Q: The target is a response regulatory domain-containing protein from Spirochaetales.

Target sequence: MKTIRNVLILVDEADTIKEVGRQLASYMAPVHVAIVDAADFAATDLLPADAYFLGCQEPHPARFCEVERVLKGINLAGRPCGLFTLSSKSAIEYLRSISQDAELAVFSEPLFFESLKPVDRAPKVKAWVHAVLGRS

Starting nanobody, numbered sequentially: QVQLVESGGGLVQVGGSLRLSCVVSGSISSDYHIGWYRQAPGKRREMVADIYSSGTLVYAGSVKGRFTISRDNAKKTSYLQMNNVKPEDTGVYYCRLEDDDDYWGQGTQVTVSS

The predicted pose of the binder on its target:
């Protein structure tokens, strides 16, 4: 069983997506997390990470152009990946497509943050993070 | 009743180092996390680094490898060690404490000169 020590969280510019990213990181202890705005993304952000989380509000965000280009040219086969959005199924389909280009092991259930009732958010988000990372 | 006071800001040359401190006063839970944010003129405030009681460290990609966040729980203090600073690191640096509530300091100016 591979120990996950480094996590990359890729986000769009939306404050709400960035705050979800910080919440995901809070449940990953103990790890090193880099939260990277897709506009600032570079290929060197990908290789150190053992697991990946990709989030955006809209499909095909302009800011993801470099992410798309790099993922088409790299193989990250078998590394776990979780996909998240506020409420957009089409954003999830987009994120799944670009993750598959790099052969990431995408967890079958994406996170739709806005579909969760406030009382349920912390326990269900924490359980989801642990499931993506393969923790029991 | 919770107060955050940043210190250590100032002028630093490109490639240099600077250490920021954030002292927390008041009553806080043992399960808090503390972080650093920065704001350049005309830009949105952005996350720089977070440190959680669990030991998880979170960095913005733009500072990873150059900045180090730490905390001293006995002194109720967080530190941001800034190494190899760049002109884009110029801005007002705020510490943020998340407990049951969300608290911010008043900020300290960091200016990177070339």

A: All structures and outcomes here are computed, not measured in an experiment.

Q: The binder's T56, in CDR2, rests against target A29 and hydrogen-bonds to its backbone. In which direction does T56A push predicted binding?

A: Downward. The variant has no reliable modelled placement. Alanine lacks the hydroxyl, and nothing in this design seems to compensate. The starting design remains the incumbent, the best so far.

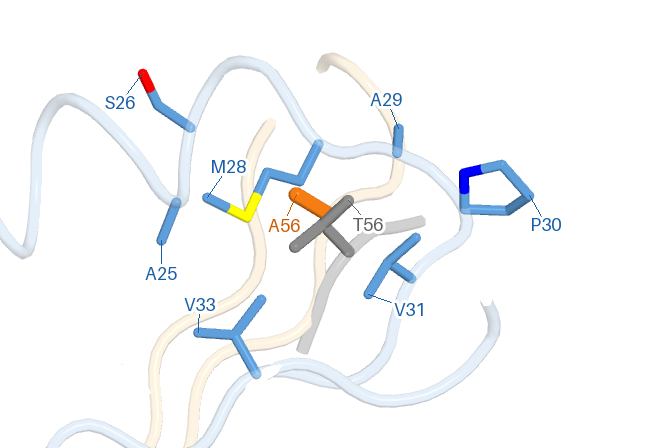
T56A near target M28, A29 and V31, with the old side chain gray, the new one orange and target residues blue. Each close-up shows one of several predicted models, with close polar atoms joined by dashes; only those that persist from model to model count as bonds in the text.

Q: Binder Y59, also in CDR2, pairs backbone to backbone with target V33 and I35. Could Y59D give a tighter predicted hold?

A: Yes, a tighter hold. D59 keeps the pairing and adds a hydrogen bond to target H32, while binder T56 trades its packing against A29 for a bond to the target's M28 backbone. Either new bond may help. Y59D is carried forward.

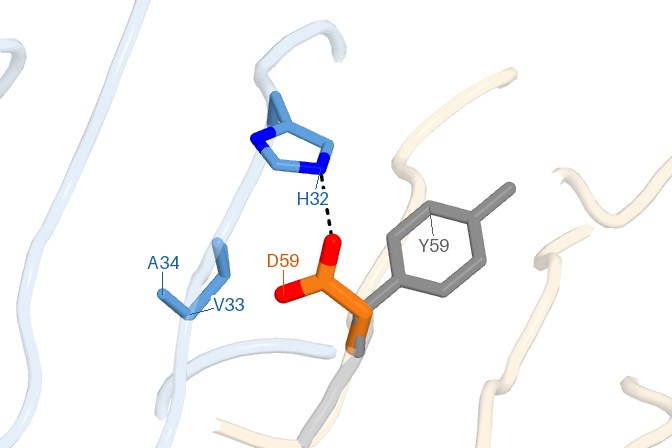
Y59D beside target H32, V33 and A34.

Q: In CDR2, D50 forms a salt bridge with target R22, while Y52 bonds to that arginine's backbone and leans on target S26. Does D50E/Y52M gain or lose affinity?

A: It gains a great deal of predicted affinity and becomes the incumbent. E50 keeps the bridge and also lies against R22, and M52 covers target R22, A25 and S26. Binder S54 gains a bond to the target's M28 backbone, though binder K64 loses a bridge to target D45. Longer reach and flexible packing probably suit this helix, but the credit cannot be divided.

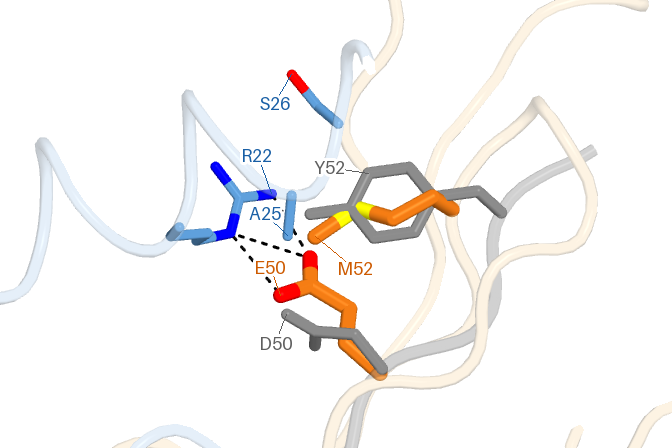
D50E/Y52M against target R22, A25 and S26.

Q: Binder S54 now has that bond to M28, and T56 bonds to the backbone of target M28, A29 and V31 while touching V31. Is S54F/T56V harmful or helpful?

A: Very harmful, the predictions suggest. F54 only grazes target A29 and P30, V56 sits against A29, and binder E50 loses its packing with R22. Removing both hydroxyls leaves the target loop without those bonds, apparently with too little in return.

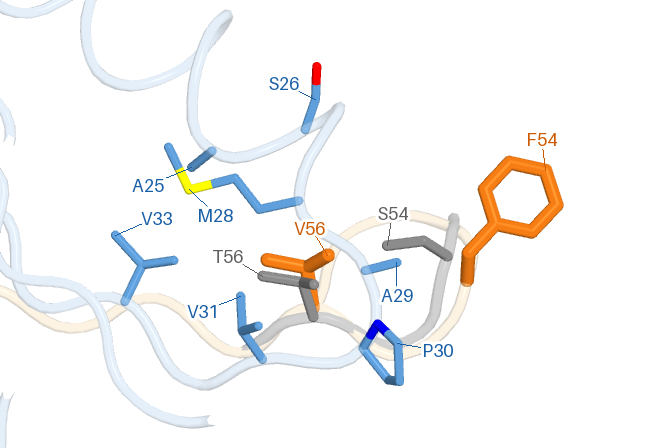
S54F/T56V by the target loop from M28 to V31.

Q: Which way does S54M alone, replacing the serine bonded to target M28, move predicted binding?

A: Downward. M54 merely brushes target S26, M28 and P30. Binder T56 picks up contact with target V33 but loses its bond to V31. The methionine seems to give up a hydrogen bond without finding a snug seat.

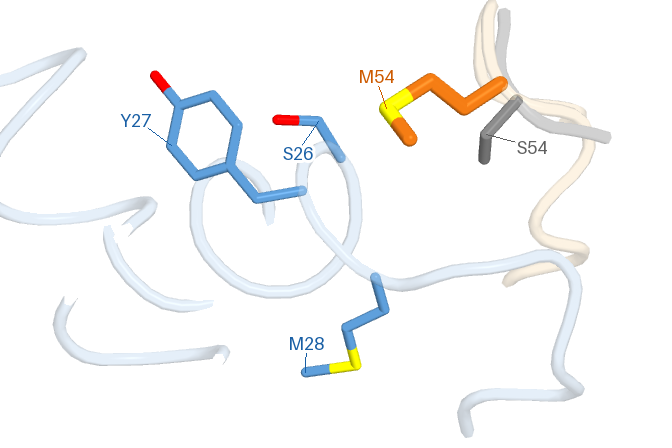
S54M near target S26, Y27 and M28.

Q: Binder M52 covers target R22, A25 and S26, and V58, in CDR2, lies against target V33 and I35. Could M52Y/V58E tighten the hold?

A: No, the predicted hold is far looser, with no dependable bound arrangement. A charge against two hydrophobic side chains is a plausible cause, although the return to tyrosine may also cost something.

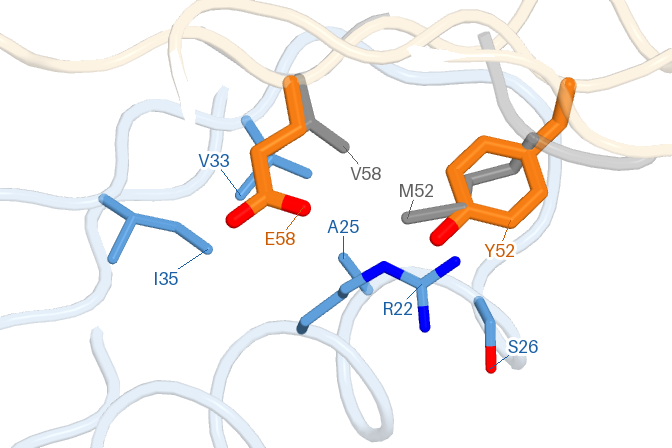
M52Y/V58E laid onto the earlier design's pose, near target R22, S26, V33 and I35.

Q: Does V58Y alone, at that same contact with target V33 and I35, gain or lose affinity against the incumbent?

A: It loses much of its predicted affinity, and its position on the target is uncertain. The ring is probably too bulky for the space valine fills.

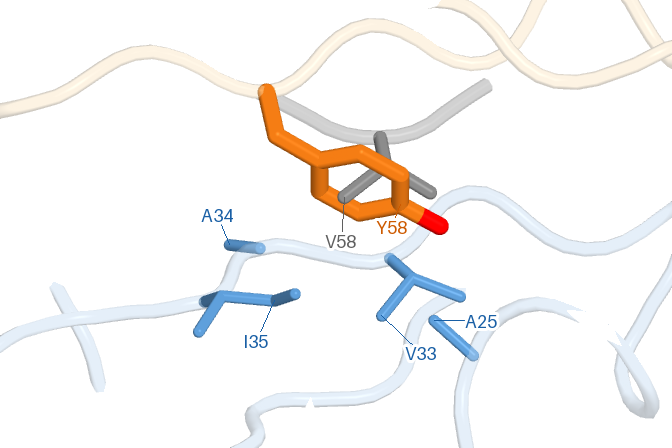
V58Y beside target A25, V33 and I35.

Q: Binder G55, in CDR2, only skims target P30. Is G55S harmful or helpful?

A: Strongly harmful in the predictions. S55 makes no consistent contact, and its neighbours S54 and T56 lose their bonds to the backbone of target M28 and V31, respectively. Glycine may permit a turn that serine strains.

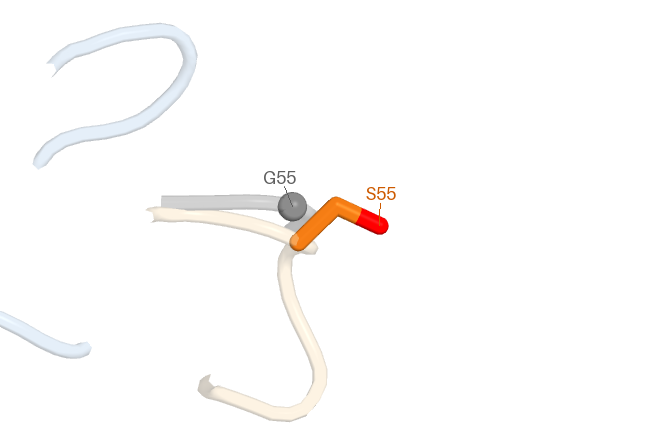
G55S, with no target residue close enough to be drawn.

Q: With binder S54 bonded to target M28 and V58 against target V33 and I35, where does S54E/V58G push predicted binding?

A: Sharply downward, leaving no trustworthy model of the complex. Glycine removes the hydrophobic contact and may loosen the strand, while glutamate cannot donate serine's hydrogen bond. Either could be responsible.

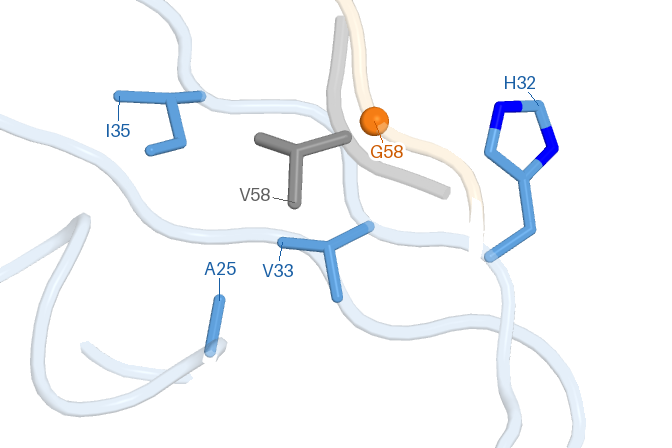
V58G from S54E/V58G, laid onto the earlier design's pose near target V33 and I35.

Q: Binder R96, in CDR3, sits close to the like charge of target R22. Could R96K give a tighter hold?

A: No, a looser one is predicted. Lysine keeps the positive charge near R22. Binder K64 gains a bond to the target's D40 backbone, but binder M47 and S54 lose their contacts with I35 and M28. These scattered shifts offer no clear explanation.

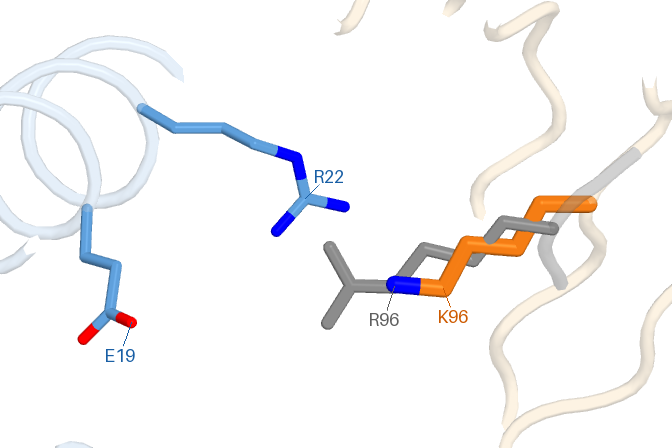
R96K near target E19 and R22.

Q: Binder D59 bonds to target H32 and pairs with the V33 and I35 backbone. Does reverting it with D59Y gain or lose affinity?

A: Neither; predicted affinity is about conserved, and D59 stays. The pairing survives and the H32 bond goes, while binder L57 gains contact with H32. Aspartate's earlier advantage seems to depend on the surrounding design.

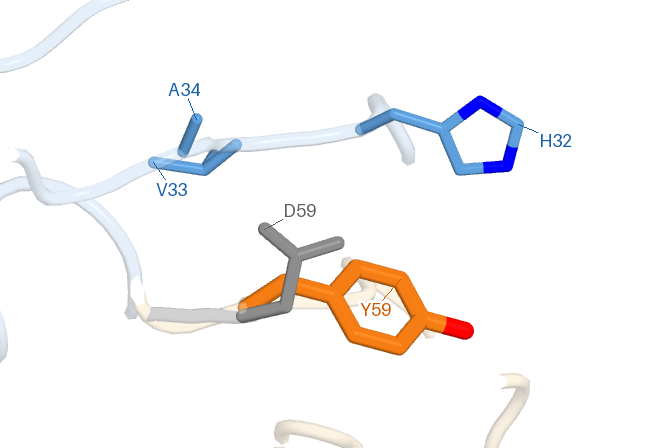
D59Y beside target H32, V33 and A34.

Q: Is D59N, at the same contacts with target H32, V33 and I35, harmful or helpful?

A: Neither, by prediction, so the incumbent stands. Asparagine also drops the H32 bond and keeps the pairing, which suggests that the backbone does most of the work here.

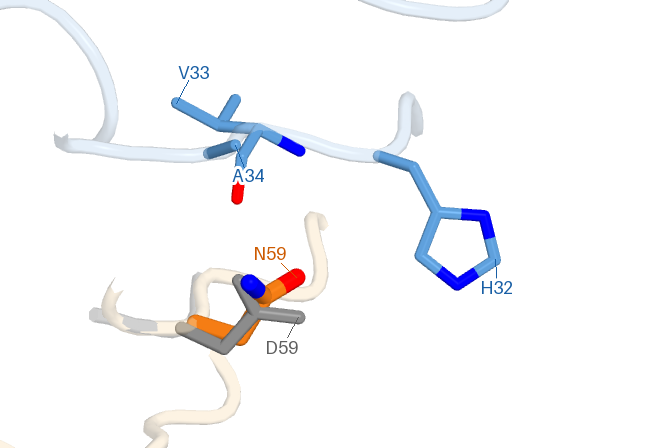
D59N beside target H32, V33 and A34.

Q: Binder T56 still bonds to the backbone of target M28, A29 and V31. In which direction does T56Q push predicted binding?

A: Steeply downward, with no credible placement on the target. Glutamine is polar too, but probably too long to tuck against this loop.

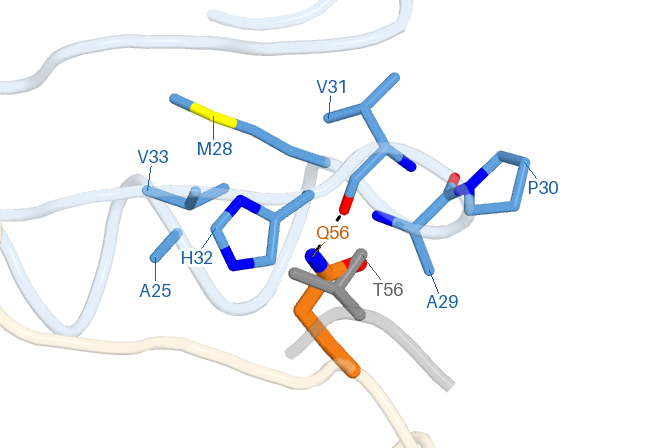
T56Q near target M28, A29 and V31.

Q: Could V58P, replacing the valine against target V33 and I35, give a tighter hold?

A: No, the modelled hold is much looser and the binding arrangement is unresolved. Proline likely distorts the strand between binder residues 57 and 59, which both pair with the target's backbone.

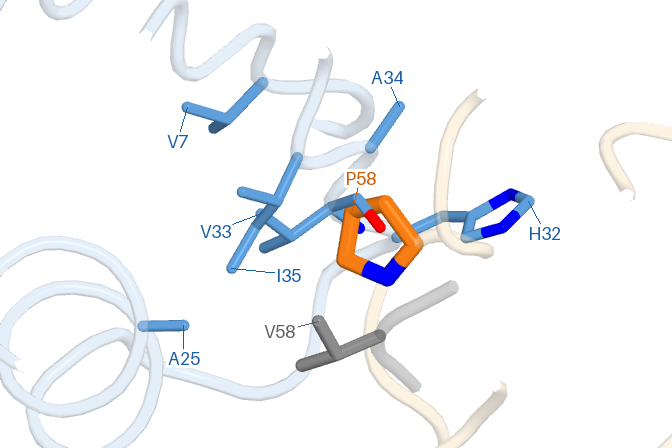
V58P laid onto the earlier design's pose, near target V33, A34 and I35.

Q: Binder S54 and T56 together bond to the target backbone at M28, A29 and V31. Does S54M/T56A gain or lose affinity?

A: It gains predicted affinity and becomes the incumbent. M54 settles against target Y27, A56 against M28, and the binder's CDR1 residue H33 against S26. S54M alone hurt this same design, and T56A hurt the starting one. The small alanine may let the loop resettle so that methionine reaches Y27, replacing hydrogen bonds with nonpolar contact.

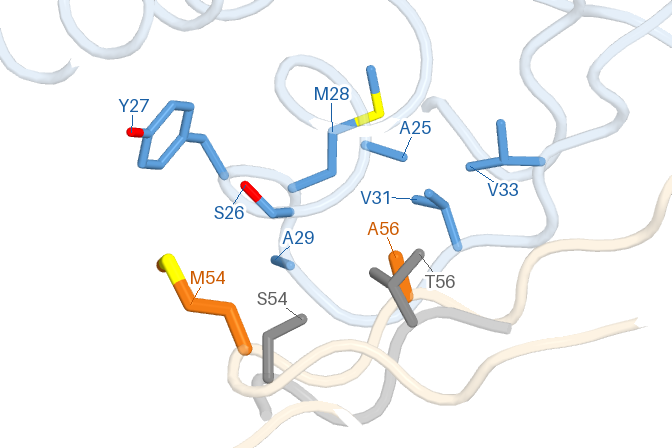
S54M/T56A near target S26, Y27 and M28.

Q: Binder E50 lies along target R22 in a salt bridge, and V58 touches target V33 and I35. Is E50K/V58M harmful or helpful?

A: Very harmful, it appears from the predictions, which yield no reliable complex. Lysine would repel R22, and methionine may overfill valine's space, but this step cannot separate the two.

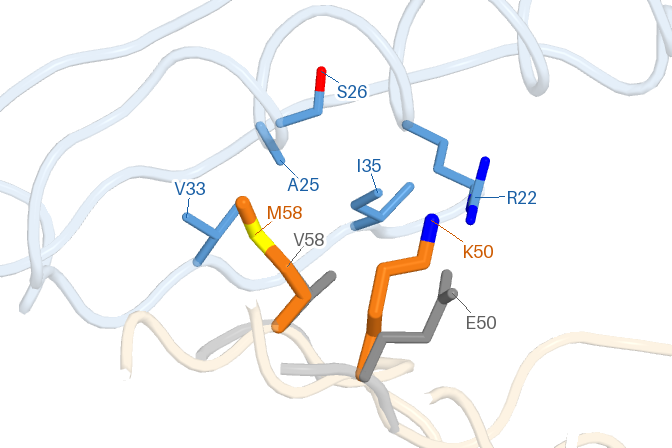
E50K/V58M laid onto the earlier design's pose, near target R22, V33 and I35.

Q: With binder E50 bridging to target R22 and A56 against target M28, which way does E50D/A56S push predicted binding?

A: Far downward, and the variant cannot be placed with confidence. Aspartate shortens the reach to R22, and serine adds polarity at a nonpolar contact. Aspartate did form the bridge in the starting design, so the cause is uncertain.

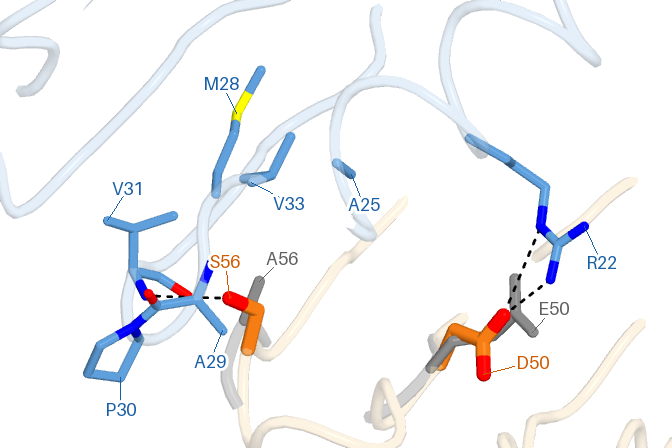
E50D/A56S near target R22, M28 and A29.

Q: Which design is best overall?

A: The one carrying D50E/Y52M/S54M/T56A/Y59D. It is predicted to bind far better than the start, with a confidently modelled interface.

Final sequence: QVQLVESGGGLVQVGGSLRLSCVVSGSISSDYHIGWYRQAPGKRREMVAEIMSMGALVDAGSVKGRFTISRDNAKKTSYLQMNNVKPEDTGVYYCRLEDDDDYWGQGTQVTVSS

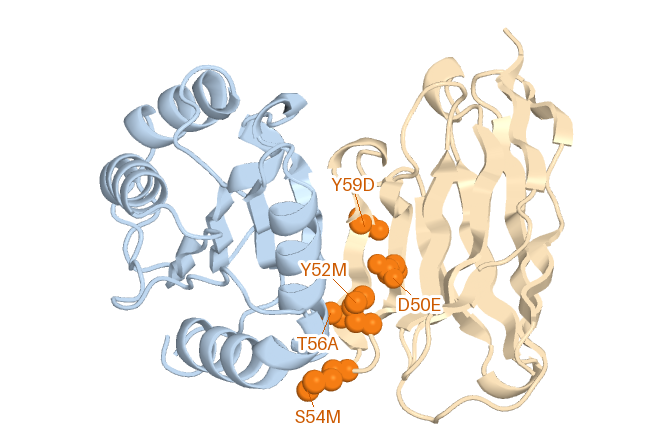
The final complex, with the target pale blue, the binder pale orange and side chains that differ from the start as orange spheres.

Q: What does this target want from a binder?

A: The predictions favor backbone pairing of binder L57, D59 and G61 with the target strand at V31, V33 and I35. Position 59 accepts aspartate, asparagine or tyrosine. Position 58 favors a compact hydrophobic valine, since every variant replacing it fares much worse.

Target R22 favors acidic partners, binder E50 and E98, with a hydrogen bond from Y37 and flexible M52 alongside. Framework R44 and K64 add salt bridges to target D15 and D45, and M47 covers I35. Near target Y27 and M28, the predictions favor M54 and A56 as a pair, with glycine kept between them.

They argue against bulk, charge or proline at 58, a long side chain at 56, swapping R96 for lysine, a positive charge at 50, and removing the loop's hydrogen bonds without close packing to replace them.